# Changing a minibinder for a metal-sulfur cluster assembly factor

The target, a metal-sulfur cluster assembly factor from a Dehalococcoidia bacterium: MEEITKEELVEVIRAQLQDVYDPEFGFNIIELGLVYDIQVNDGVAEITMTFTTPFCPYGPALIEQTRLKVLEIPEITDVKVNITFDPPWDPRVHASEDVKLLLGMTGITSLLAGGGEDLD

The starting binder, 73 residues long: SDVERAMRIYKRRSRLREEAIAEALAIYERAAKTSPEMRVELAMFRRAIPLIRAMWRRVRRRLEEMLRAERRQ

Predicted starting complex, target first:
């Protein structure tokens, strides 16, 4: 039985995070490109992520879901979630093709930041 | 077409959005039992839910209009 490497554990964490869904968009946080960094040291995972808007009313729930999902991994004993807005979230850069298609077509990037751009 | 693909994406995601809303509510409701701060967060999230749903009704309506326009051509 091979010992899991740090890099392999990071990818297990990333896969687990595909089950964490943003309640505004209904895409998972990996698809949206919200996860900026994953580090793991001595069983402690440190997740650096952002929100689709700085005024995210579901932010605390999203953080908790992230923590709970990563804690399901047997090798993980603690999870720290760091929220950053630097760089600001940019779906054109970080998001999956499905996200880009739907958001690009509708022009809506967040309800809570005010108006989106009109669709064609 | 890209409009048809976008509509399929929208439809597949509708149930996931509602499940994500329900999961967030469950987290907040549990935390709010013992935390005044989380009671405030719950209240804020509850106000956001109809705004989220209204956004997706606009998205649906826009996609339907675009699809109808494609089919008339």
């Amino acid at each position: 039985m091979e010992e899991i490497t740090k890099e392999e554990l990071v990818e297990v964490i990333r896969a687990q995070l595909q089950d964490v869904y943003d309640p505004e968009f209904g895409f998972n946080i990996i698809e949206l490109g919200l996860v900026y960094d994953i580090q793991v040291n001595d069983g402690v995972a440190e997740i650096t992520m952002t929100f689709t808007t700085p005024f995210c009313p579901y932010g605390p729930a999203l953080i908790e879901q992230t923590r709970l999902k990563v804690l399901e991994i047997p090798e993980i004993t603690d999870v720290k979630v760091n929220i950053t807005f630097d760089p600001p979230w940019d779906p054109r850069v970080h998001a999956s093709e499905d996200v880009k298609l739907l958001l690009g077509m509708t022009g809506i990037t967040s309800l809570l930041a005010g108006g989106g751009e009109d669709l064609d | 077409s890209d409009v048809e693909r976008a509509m399929r994406i929208y439809k597949r995601r509708s149930r996931l959005r509602e499940e994500a809303i329900a999961e967030a509510l469950a987290i907040y409701e549990r935390a709010a039992k013992t935390s005044p701060e989380m009671r405030v967060e719950l209240a804020m999230f509850r106000r956001a839910i109809p705004l989220i749903r209204a956004m997706w009704r606009r998205v649906r309506r826009r996609l339907e209009e675009m699809l109808r326009a494609e089919r008339r051509q």

Two binder helices lie across the site, which includes the target's loop from Y21 to F27, nearby E31, the stretch from C56 to Q65, and a helical patch from D98 to I108. All structures and binding effects here are computed, not measured. Changes are always to the binder, and the residues contacted are always the target's.

## R13T

Binder R13, in the first helix, packs against G26 and F27 and forms a salt bridge with E31. Following R13T, how does predicted binding compare with the starting design?

It is far better, and this becomes the running best. Threonine keeps both packing contacts, while binder R12 takes over the bridge to E31. A compact side chain probably fits this loop more easily, and the charge pairing survives.

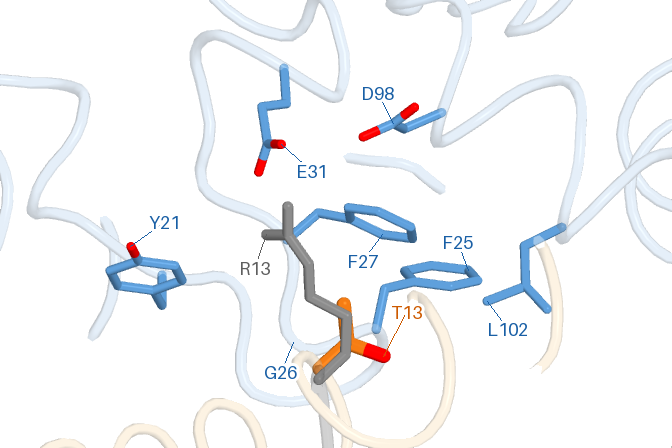
R13T near target G26, F27 and E31, with the old side chain gray, the new one orange and target residues blue. Each close-up shows one of several predicted models, with close polar atoms joined by dashes; the text follows the consensus of the predictions, so the two can differ.

## I9M and I52K

Binder I9 touches F27, D98 and L102, while I52, in the second helix, touches E24. With I9M and I52K, does predicted binding go down?

Yes, it drops sharply, and both are discarded. Lysine gains a salt bridge with E24, but methionine trades F27 and L102 for L101, and binder A6 loses M105. Lost hydrophobic packing may outweigh the new bridge, though neither change is tested alone.

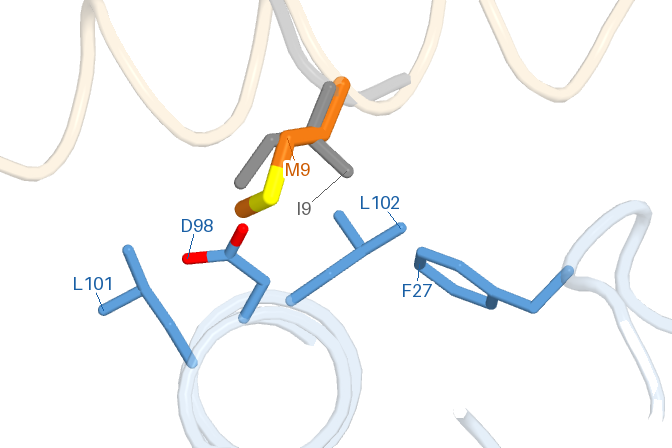
I9M beside target F27, D98, L101 and L102.

## I27L

Binder I27 rests on A61, E64 and Q65. Is I27L bad news for binding?

No, the prediction is about the same, and isoleucine stays. Leucine keeps only Q65, suggesting that the other contacts are individually dispensable.

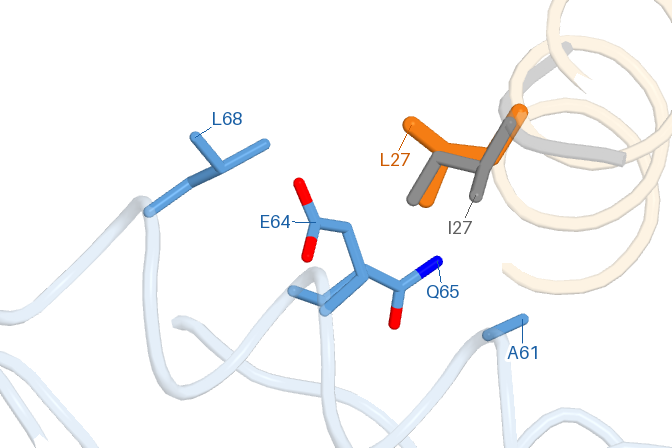
I27L beside target A61, E64 and Q65.

## A6R

Binder A6 sits against L101 and M105. Does A6R disrupt association?

No, modelled association is essentially unaffected, so alanine stays. Arginine keeps both contacts and hydrogen-bonds to the L119 backbone. Binder D2, V3 and L63 each lose a contact, perhaps cancelling the gain.

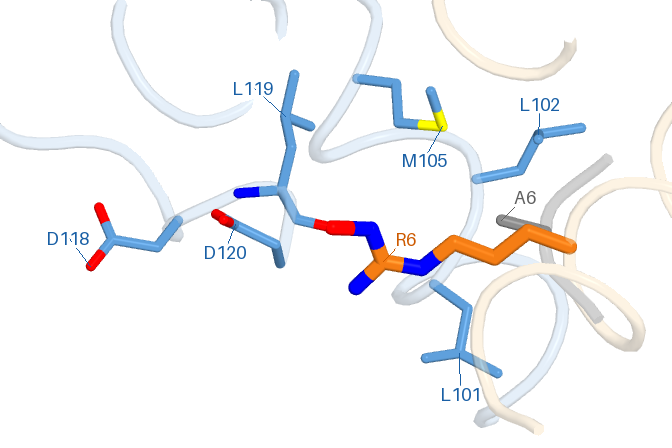
A6R near target L101, M105 and L119.

## L63F

Binder L63 packs against M105 and T106. How does binding shift, if at all, with L63F?

It shows no clear predicted shift, and leucine remains. Phenylalanine also reaches L102, but this patch seems adequately covered already.

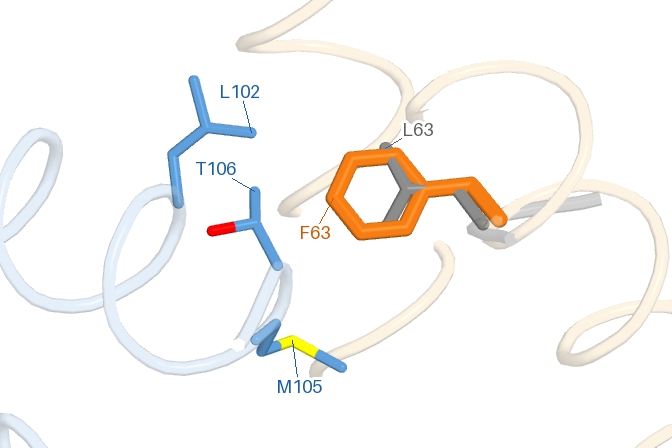
L63F beside target L102, M105 and T106.

## Y28L

Binder Y28 hydrogen-bonds to the P57 backbone and touches Y58, P60 and A61. What does Y28L do to affinity?

It raises predicted affinity, giving a new running best. Leucine touches only A61. Elsewhere, binder F45 gains P57 and M55 gains L111, while E41 loses P60 and A48 loses P57. Removing the bulky ring may let the helices settle more comfortably.

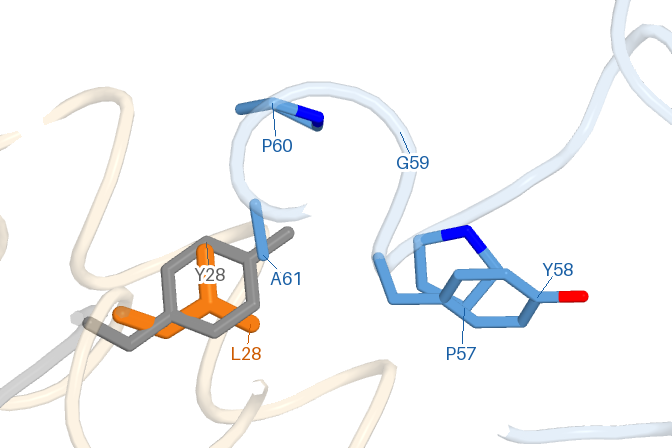
Y28L beside target P57, Y58, P60 and A61.

## I27V and F45L

Binder I27 contacts A61, E64 and Q65, and F45 contacts P23, P57 and Y58. Following I27V and F45L, how does binding compare with the running best?

It is predicted to be worse, so neither is kept. Valine loses Q65 and leucine retains only Y58, although binder L28 and E41 gain P60. Aromatic rings pack well on prolines, making F45L the likelier cause, but the pairing leaves that unproven.

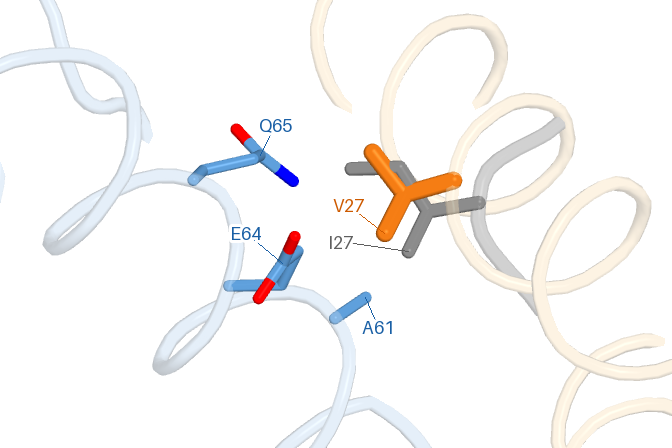
I27V beside target A61, E64 and Q65.

## A24V

Binder A24 only grazes P23, Y58, A61 and Q65. If A24V is introduced, does binding fall?

No, it holds steady in the prediction, and alanine stays. Valine packs against P23, Y58 and A61, and binder E23 gains a hydrogen bond to Q65. The contacts do not explain why no benefit follows.

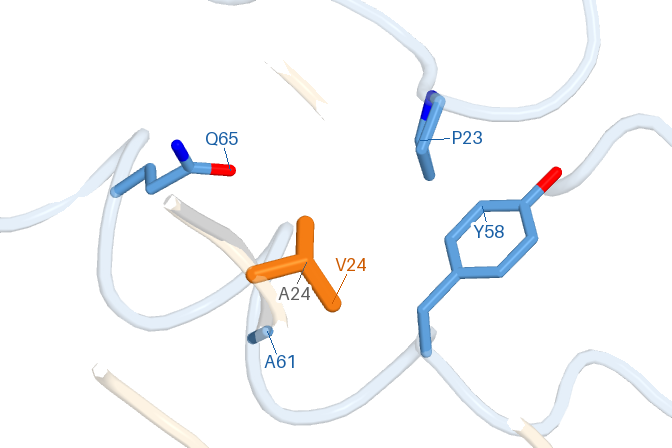
A24V among target P23, Y58, A61 and Q65.

## A6V

Binder A6 still touches L101 and M105. Is A6V bad news for binding?

No, the computed result is neutral, and the change is dropped. Valine adds L102 while binder L63 loses M105, possibly an even trade.

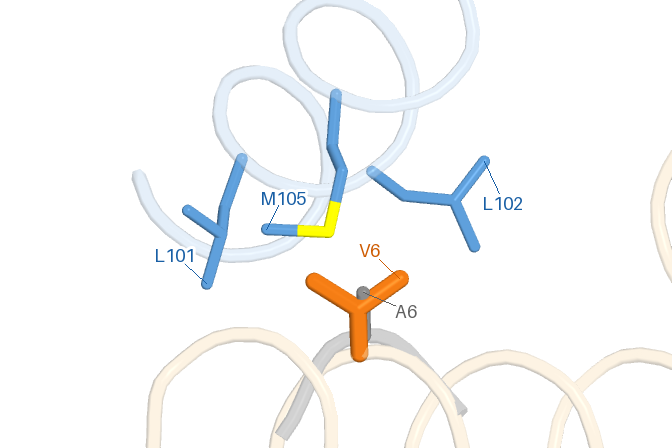
A6V beside target L101, L102 and M105.

## M55R

Binder M55 lies against I108 and L111. Does M55R disrupt association?

No, predicted association is much the same, and methionine remains. Arginine keeps both contacts and hydrogen-bonds to the T109 backbone. The loss of binder R5's bridge to D98 may offset this.

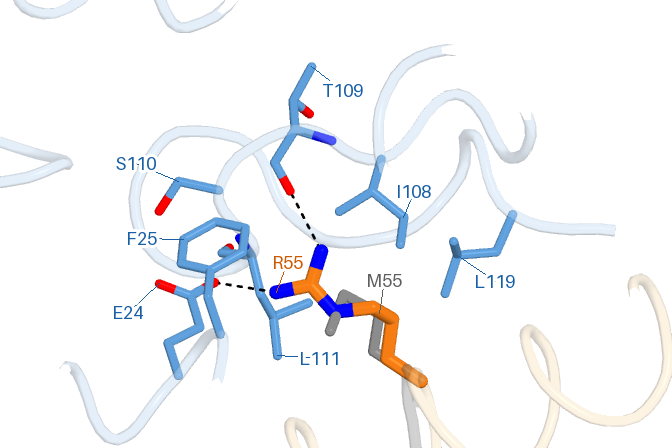
M55R near target I108, T109 and L111.

## L16K and E41Y

Binder L16 packs against Y21, while E41 has only marginal contact with C56, P57 and P60. How does binding shift with L16K and E41Y?

It shifts upward in the prediction, and both enter the running best. Lysine keeps Y21 and adds G26, tyrosine packs against P57 and P60, and binder R12 gains a bridge to D98. A ring plausibly suits prolines better than a carboxylate does, and lysine may suit this acidic target, but the credit cannot be divided.

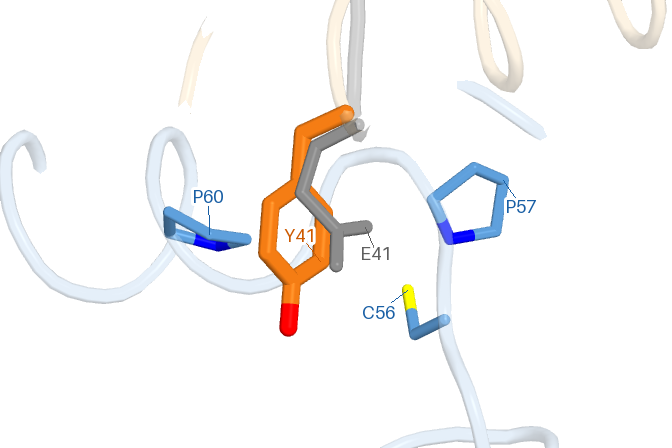
E41Y beside target C56, P57 and P60.

## M38V

Binder M38 touches P60. What does M38V do to affinity?

It leaves expected affinity about level, so methionine stays. Valine makes no lasting target contact, while binder R17 gains a hydrogen bond to the F25 backbone. Position 38 appears peripheral.

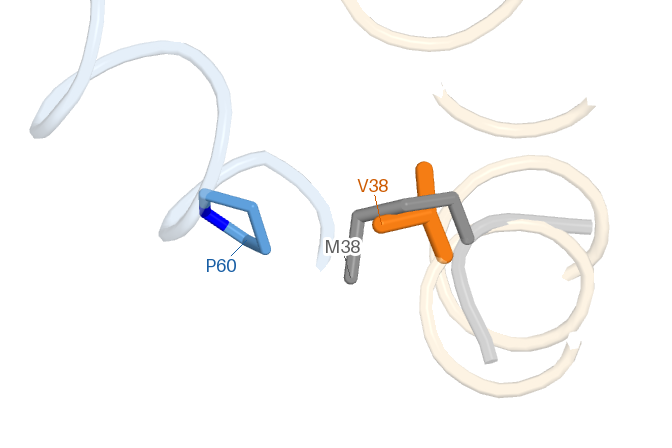
M38V near target P60.

## L28Q

Binder L28 rests on A61. Following L28Q, how does binding compare with the running best?

It is predicted to be comparable, and leucine is retained. Glutamine keeps that packing and hydrogen-bonds to the P57 and A61 backbones. Since tyrosine fares worse than leucine despite also bonding to P57, size seems to matter more here than polarity.

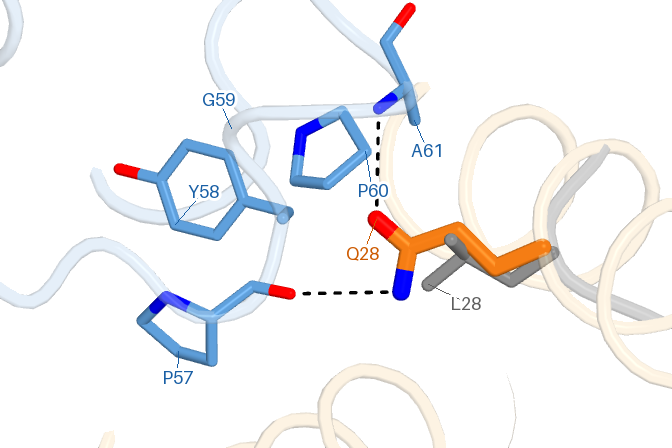
L28Q beside target P57 and A61.

## R5K and A6G

Binder R5 bridges to D98 and touches L101, and A6 touches L101 and M105. With R5K and A6G, does binding go down?

No, modelled binding holds, and neither is adopted. Lysine preserves arginine's contacts, glycine scarcely reaches the target, and binder R17 gains a hydrogen bond to the F25 backbone. Position 6 appears tolerant of very different sizes.

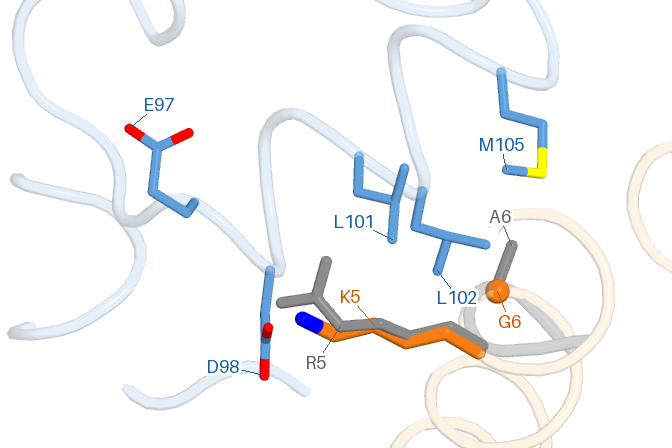
R5K and A6G near target D98, L101 and M105.

## E23P

Binder E23, within the first helix, touches Q65. Is E23P bad news for binding?

No, the prediction hardly moves, and glutamate stays. The proline only brushes Q65, and binder I21 loses target P23. Proline usually strains a helix, and the contacts do not explain its tolerance here.

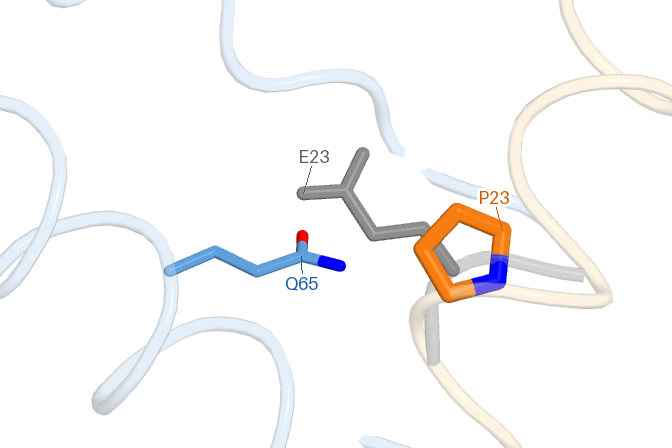
E23P near target Q65.

## M66W

Binder M66 packs against M105. Does M66W disrupt association?

No, computed association is about unchanged, and methionine stays. Tryptophan touches only M105, so its extra bulk apparently finds little more to cover. Binder R17 loses contact with target P23.

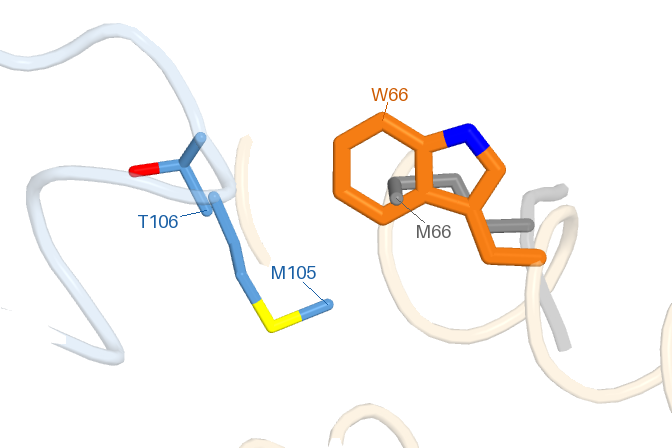
M66W near target M105 and T106.

## What the predictions favor

The overall best carries R13T, L16K, Y28L and E41Y, and is predicted to bind far better than the start: SDVERAMRIYKRTSRKREEAIAEALAILERAAKTSPEMRVYLAMFRRAIPLIRAMWRRVRRRLEEMLRAERRQ

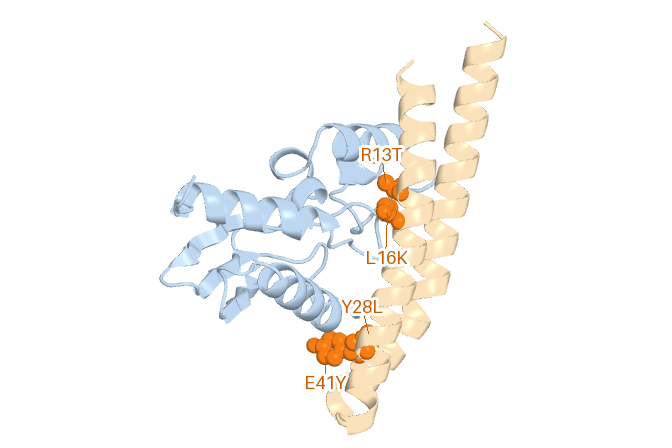
The final complex, with the target pale blue, the binder pale orange and side chains that differ from the start as orange spheres.

The predictions favor a compact threonine at binder position 13, against target G26 and F27, with binder R12 pairing with E31 and D98. At binder position 28, beside target A61, they favor a medium side chain such as leucine or glutamine over tyrosine. Binder K16 on target Y21 and binder Y41 on target P57 and P60 are favored as a pair.

Binder I9, against F27 and L102, and the aromatic F45, against P23, P57 and Y58, look worth preserving, though that evidence comes from paired changes. Binder R17 and W56 also contact the target loop around E24 and F25, but are never varied.

The combinations to avoid are I9M with I52K, and I27V with F45L. Larger side chains at binder positions 6, 24, 63 and 66 bring no clear predicted gain, and an added hydrogen bond or salt bridge does not guarantee one.